Engineer: The target is a DUF4186 domain-containing protein from Gammaproteobacteria, possibly just one domain of it: MELGSQLAILFQKLSQSKFRSSIKLSEKDYSYLKLKGKSVIAKHATEFISQRLAPAHPVNDGKQTPWKGHPVFVAQHATATCCRSCLLKWHNIPKGFELTSPQQQYIVRVIMLWLNQEKFEIRKSVSKNLSLL

The starting design is a 94-residue minibinder: SYEEEYYYGEKGYWGPGTPAEREAMEKELKKQLEEAAKEVKRIVEHGTAEEAEKAAAAVLKIAKAAAMINPNLVVKADDLMEELDEFVKRKRAQ

Modelled complex:
């Protein structure tokens, strides 16, 4: 199965979860995303995943992914990429092994896809301080 | 890098309280999930679609609280909600 089709199935399953589909970006998260730009946000996501989630046995697994302070954190909860148990259930990534580079790249891509598709929860009345970028 | 993002906004807003207080909340949520699992089992074996829908709403509340403390607990809630949703579909198809 192609990666694109695999991701479409994943996002359909996420939309069927009342919990996961209820998770939305705040106005602060949206503003920060627009201020920094997708390239910078993707670099942050890469750092968060490699440092916090990739170890075979992450320290405080999942307890270190806050709900606020960065749009990537929200995306991680919404896409079930916030802890190793979630990675197993939703992404079929086994626990107990360091995440491979392809696995980390997949996770970052899932995060960034969610951030790119999050249009409905972003209100048009949000401050336009990021629009001039 | 992390320090900038940590101070960007409401850093770890759901991390207040001492380690002991957070541990106590986690234990309570685990207990609530264990009790929910027993109720889900009863509903799937002997219950109604209406009971399953009410239980799913209750599990959703637990999932939201668990996500704030330990996202690993949310997997158990995900499983329970999926089981209840499938039960409702089966009952409604009869």
């Amino acid at each position: 199965m192609e990666l694109g089709s695999q991701l479409a199935i994943l996002f359909q399953k996420l939309s069927q979860s009342k919990f996961r589909s209820s998770i939305k970006l705040s106005e602060k998260d949206y503003s920060y995303l627009k201020l920094k730009g997708k390239s910078v946000i993707a670099k942050h996501a890469t750092e968060f995943i490699s440092q916090r989630l990739a170890p075979a046995h992450p320290v405080n697994d999942g307890k270190q992914t806050p709900w606020k302070g960065h749009p990537v954190f929200v995306a991680q909860h919404a896409t079930a990429t916030c802890c190793r148990s979630c990675l197993l259930k939703w992404h079929n990534i086994p626990k107990g092994f360091e995440l491979t580079s392809p696995q980390q790249q997949y996770i970052v891509r899932v995060i960034m896809l969610w951030l790119n598709q999050e249009k409905f929860e972003i209100r048009k009345s949000v401050s336009k301080n990021l629009s001039l970028l | 890098s992390y320090e900038e993002e940590y101070y960007y906004g409401e850093k770890g807003y759901w991390g207040p309280g001492t380690p002991a207080e957070r541990e106590a909340m986690e234990k309570e949520l685990k207990k609530q999930l264990e009790e929910a699992a027993k109720e889900v089992k009863r509903i799937v074996e002997h219950g109604t679609a209406e009971e399953a829908e009410k239980a799913a709403a209750a599990v959703l509340k637990i999932a939201k609280a668990a996500a704030m403390i330990n996202p690993n607990l949310v997997v158990k809630a995900d499983d329970l909600m999926e089981e209840l949703d499938e039960f409702v579909k089966r009952k409604r198809a009869q």

How does it sit?

Analyst: Every structure and binding effect here is a computed prediction, not a measurement. The binder's third helix lies against target Phe19 and Trp67. Its fourth presents acidic side chains to target Arg20 and Lys89, while its first helix and the following loop reach target Lys28, Tyr32 and Phe48.

Engineer: Binder Asp78 forms a salt bridge with target Arg20, hydrogen-bonds to Trp90, and rests against Lys89 and Trp90. Could Asp78→Lys give a tighter hold?

Analyst: No, a much looser predicted hold, with no reliable placement on the target. A positive charge between target Arg20 and Lys89 probably turns attraction into repulsion.

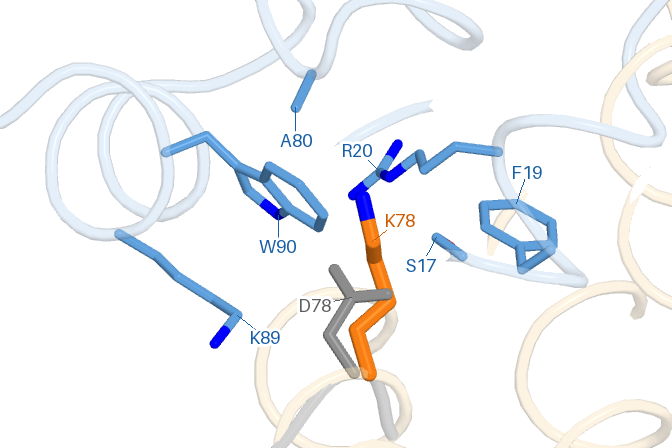
Asp78→Lys overlaid on the earlier pose near target Arg20, Lys89 and Trp90, with the old side chain gray, the new orange and target residues blue. Dashes in these pictures mark polar contacts in a single prediction; only those that persist from model to model count as bonds in the text.

Engineer: Binder Gly9, in a loop, has no stable target contact. True or false: Gly9→Ala strengthens binding.

Analyst: True, predicted binding improves, making this the working design. The pose shifts, and Ala9 meets target Phe48 while its backbone hydrogen-bonds to Arg52. Replacing flexible glycine may steady the loop.

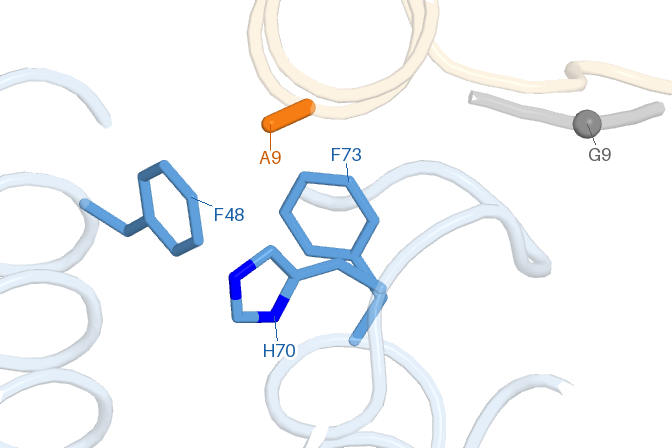
Gly9→Ala near target Phe48, His70 and Phe73, with the old binder overlaid on the new pose.

Engineer: Binder Ala67 touches target Phe19 and Trp67, Ile69 grazes Lys63, and Asp78 pairs with Arg20. After Ala67→Ile, Ile69→Val and Asp78→Gln, does it bind more or less avidly?

Analyst: Far less avidly, the prediction suggests. Ile67 trades target Trp67 for His77, and Val69 still grazes Lys63. Gln78 hydrogen-bonds to target Ser17, Arg20 and Trp90 but cannot form a salt bridge. That is a plausible cost, though no substitution is isolated.

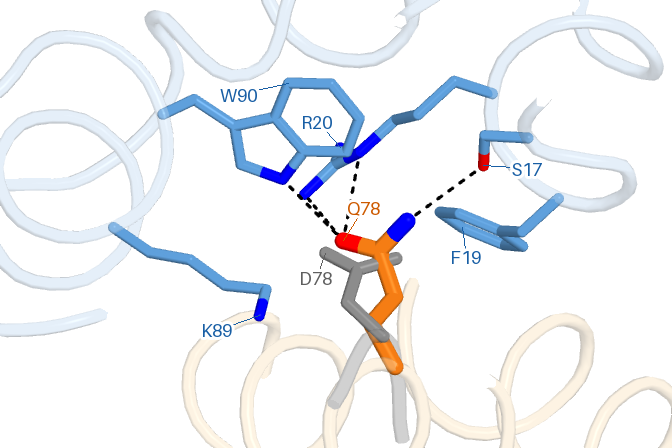
Asp78→Gln among target Ser17, Arg20 and Trp90.

Engineer: With binder Asp78 still paired to target Arg20, is Asp78→Asn a gain, a loss or no change?

Analyst: A large predicted loss, leaving no dependable pose. Asparagine is nearly aspartate's shape but neutral, so the charge itself seems important.

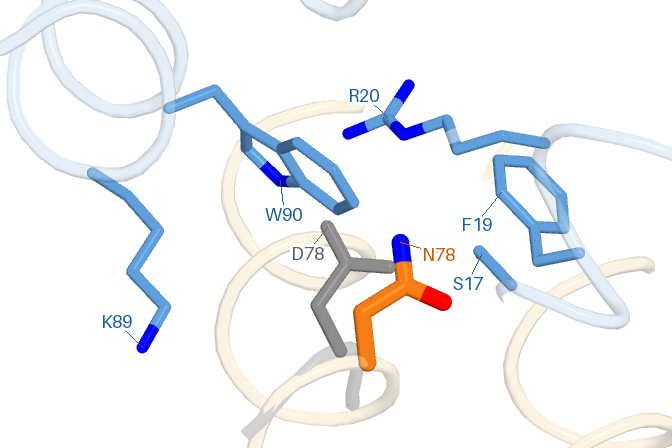
Asp78→Asn near target Arg20, Lys89 and Trp90.

Engineer: Binder Asp79 lies against target Lys89 in a salt bridge. Could Asp79→Gln tighten the hold?

Analyst: No, the modelled hold is far looser. Gln79 only brushes that lysine, apparently giving up charge pairing without supplying close packing instead.

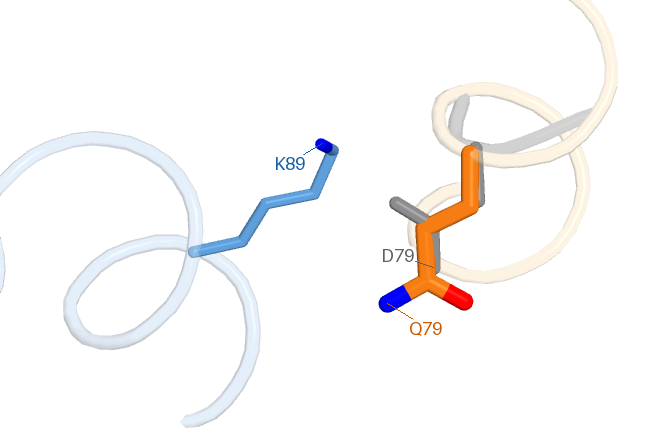
Asp79→Gln beside target Lys89.

Engineer: Binder Ala9 contacts target Phe48 and Arg52, Lys11 skims Pro66, and Asp79 pairs with Lys89. True or false: Ala9→Asn, Lys11→Arg and Asp79→Pro together strengthen binding.

Analyst: False; computed binding gets much weaker. Asn9 just reaches target Arg52 and Gly69, Arg11 finds no lasting partner, and Pro79 hardly meets Lys89. Proline may distort the fourth helix, but blame cannot be separated.

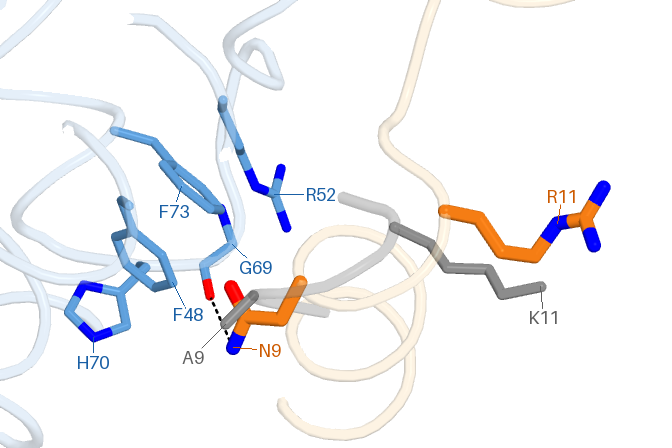
Ala9→Asn and Lys11→Arg, with target Phe48, Arg52 and Gly69.

Engineer: Binder Lys11 skims target Pro66, Ala63 touches Phe19, and Asp78 engages Arg20 and Trp90. More or less avid after Lys11→Trp, Ala63→Lys and Asp78→Ala?

Analyst: Much less avid in the prediction, with no trustworthy pose. Removing the charge at 78 fits the earlier losses, though the others may contribute.

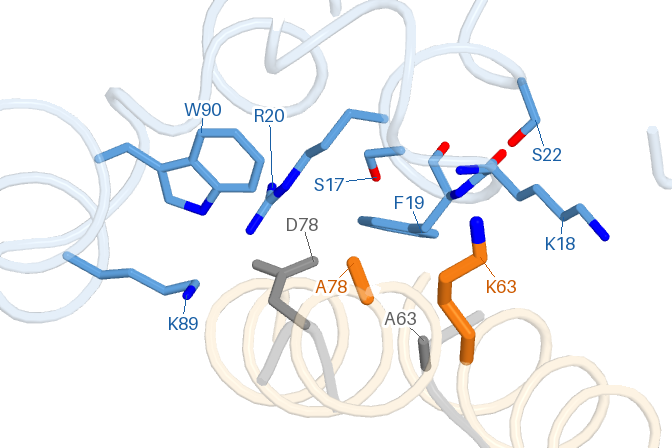
Asp78→Ala and Ala63→Lys overlaid on the earlier pose near target Phe19, Arg20 and Trp90.

Engineer: Binder Pro71 opens the fourth helix against target Cys83. Gain, loss or no change from Pro71→Ser?

Analyst: A predicted gain, and the new working design. Ser71 keeps that contact and settles against target Gly62, forming a backbone-to-backbone hydrogen bond. Binder Asn70 also gains contact with Gly62, and Asn72 hydrogen-bonds to target Asp61. Serine has the backbone NH that proline lacks, which may explain the closer fit.

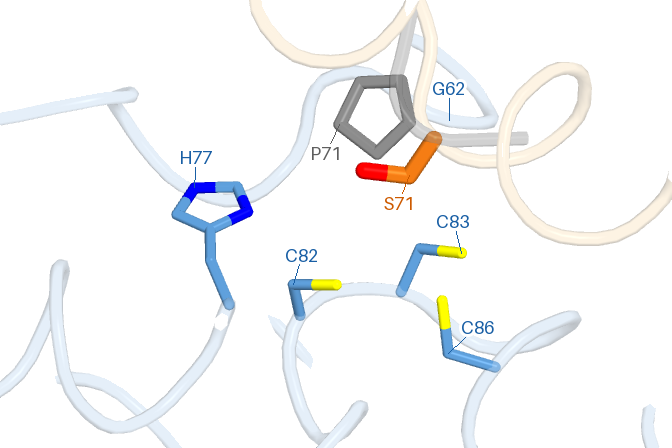
Pro71→Ser beside target Gly62 and Cys83.

Engineer: Binder Met81 makes only glancing contact with target Phe19. Could Met81→Phe give a tighter hold?

Analyst: No, a looser one is expected. Phe81 hardly reaches the target ring either, so the contacts don't explain the decline.

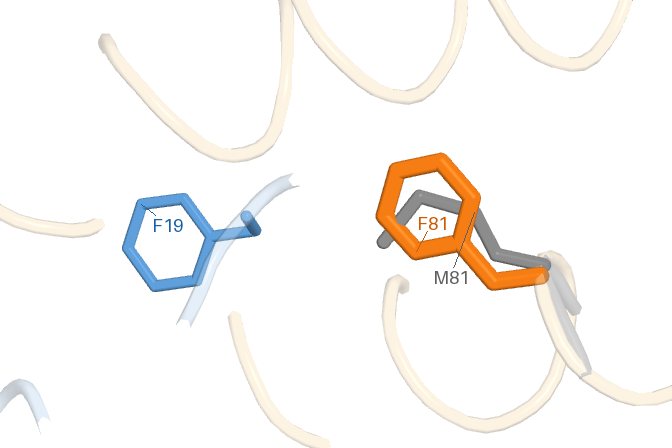
Met81→Phe near target Phe19.

Engineer: Binder Ala67 nestles against target Phe19 and Trp67. True or false: Ala67→Leu strengthens binding.

Analyst: False; predicted binding is essentially unchanged, so alanine stays. Leu67 keeps target Phe19 and exchanges Trp67 for His77. Extra bulk seems tolerated, but new contacts elsewhere bring no net benefit.

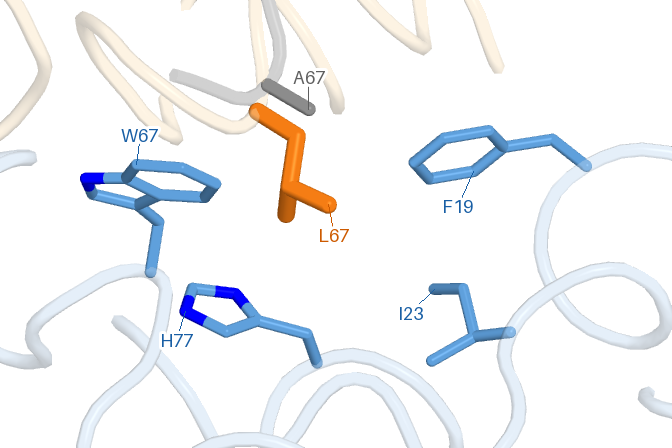
Ala67→Leu among target Phe19, Trp67 and His77.

Engineer: Binder Tyr13 makes backbone hydrogen bonds with target Trp67 and Lys68, Ala63 touches Phe19, and Met68 leans on Trp67. More or less avid after Tyr13→Gln, Ala63→Leu and Met68→Val?

Analyst: Far less avid, as modelled. Gln13 loses its footing, Leu63 still meets target Phe19, and the shorter Val68 scarcely reaches Trp67. Thinner contact around that target loop is a likely contributor.

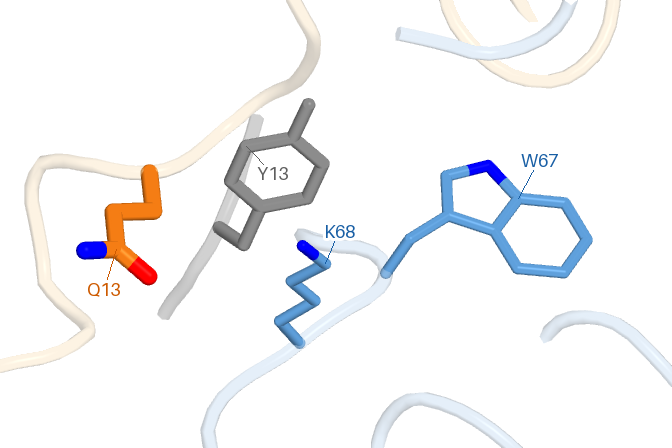
Tyr13→Gln near target Trp67 and Lys68.

Engineer: And Ala63→Leu alone, where the binder's alanine touches target Phe19: gain, loss or no change?

Analyst: A predicted loss, though smaller than the trio's. Leu63 retains Phe19, but binder Asp78 stops packing against target Trp90, and Asp79 against Lys89. The larger side chain may nudge the fourth helix out of place.

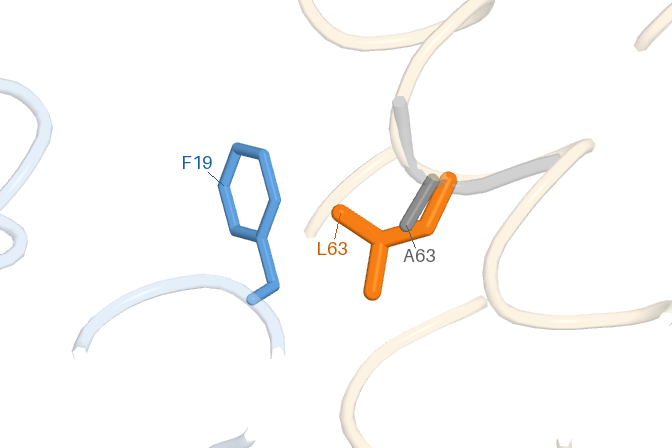
Ala63→Leu beside target Phe19.

Engineer: In the working design, binder Tyr2 grazes target Lys28, Tyr8 has no consistent contact, and Asp79 pairs with Lys89. Could Tyr2→Arg, Tyr8→Gly and Asp79→Ile tighten the hold?

Analyst: Yes, a tighter predicted hold, and all three are carried forward. Arg2 and Gly8 make no stable contact, while Ile79 lies against target Lys89. Packing on lysine's hydrocarbon stem may replace the salt bridge, but no single substitution can be credited.

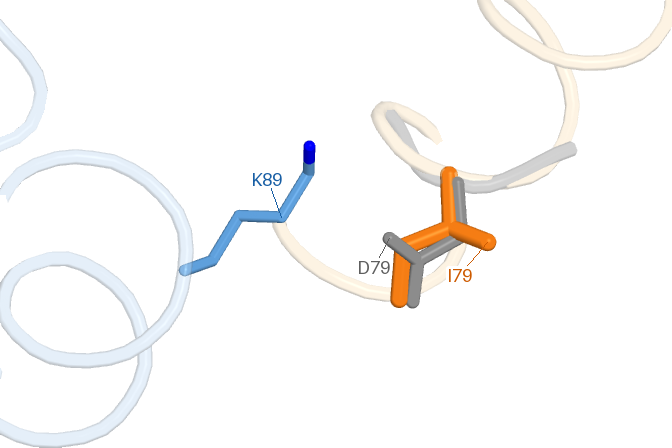
Asp79→Ile beside target Lys89.

Engineer: Binder Ala9 now has no persistent target contact. True or false: Ala9→Phe strengthens binding.

Analyst: False; expected binding is about the same, and alanine remains. Phe9 merely brushes target Gly69, so its ring seems to find little to grip.

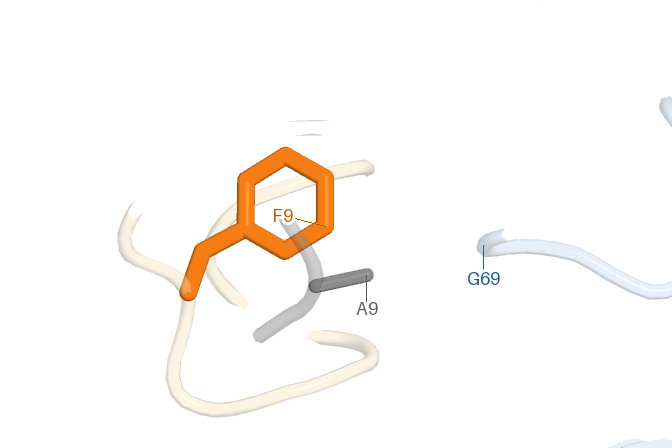
Ala9→Phe near target Gly69.

Engineer: Binder Trp14 spans target Lys63, Gln64, Thr65 and Pro66. More or less avid after Trp14→Tyr?

Analyst: Less avid, by prediction. Tyr14 keeps target Thr65 and Pro66 and hydrogen-bonds to Arg52, but loses Lys63 and Gln64. Tryptophan's broad face probably matters more than the new bond.

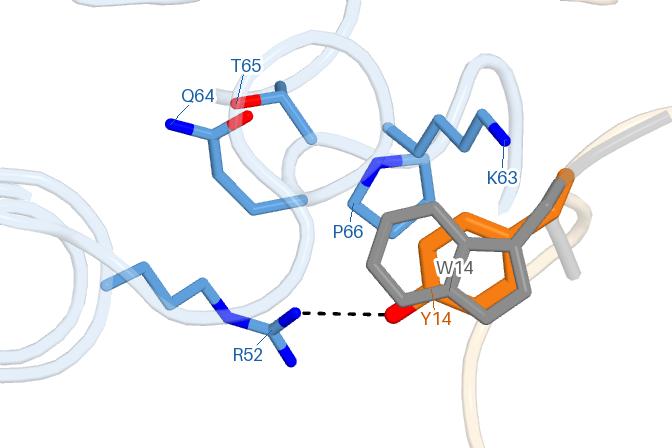
Trp14→Tyr with target Arg52 and Lys63 through Pro66.

Engineer: Binder Ile79 rests on target Lys89. Gain, loss or no change from Ile79→Lys?

Analyst: A large computed loss. Lys79 still touches Lys89, but the like charges probably repel. Binder Tyr7 and Trp14 also shed contacts.

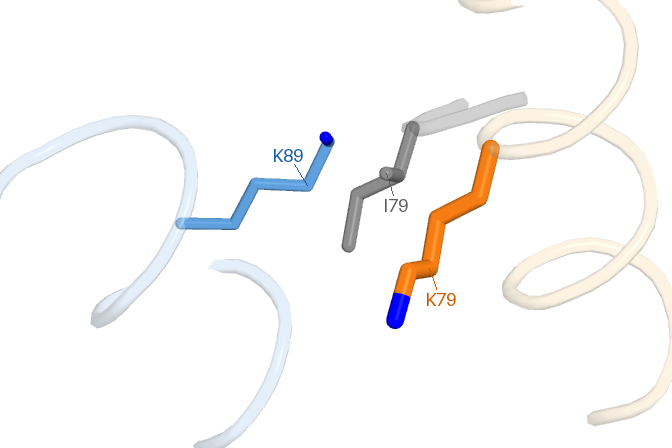
Ile79→Lys beside target Lys89.

Engineer: Which design comes out best overall?

Analyst: The one combining Tyr2→Arg, Tyr8→Gly, Gly9→Ala, Pro71→Ser and Asp79→Ile. It is predicted to bind far better than the start, with a confidently modelled interface.

Its sequence is: SREEEYYGAEKGYWGPGTPAEREAMEKELKKQLEEAAKEVKRIVEHGTAEEAEKAAAAVLKIAKAAAMINSNLVVKADILMEELDEFVKRKRAQ

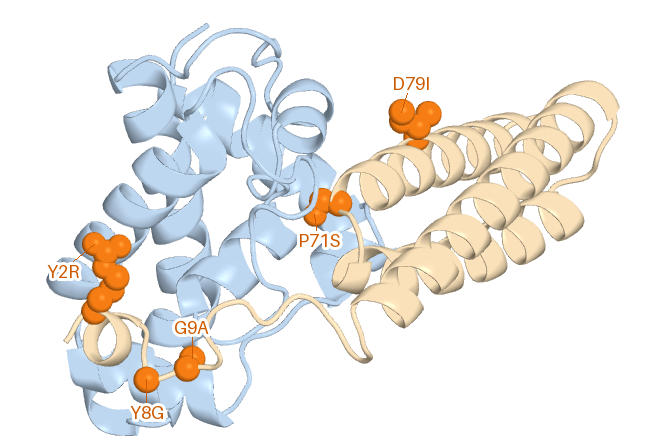
The final complex, with the target pale blue, the binder pale orange and side chains that differ from the start as orange spheres.

Engineer: What does this target want from a binder?

Analyst: The predictions favor an acid at binder position 78, facing target Arg20 and Trp90. Target Lys89 is met by binder Glu82 and by aspartate or isoleucine at 79. Target Phe19 is surrounded by binder Leu60, Ala63, Lys64, Ala67 and Val74, with alanine preferred over leucine at 63.

Along the target loop from Gly62 to Lys68, they favor serine at binder position 71 for its backbone hydrogen bond and tryptophan at 14 for broad coverage, with Tyr13 and Met68 retained against target Trp67. Binder position 9 does better as alanine than glycine.

They disfavor lysine at binder position 78 or 79, neutralizing 78, glutamine at 79, and extra bulk at 63 or 81.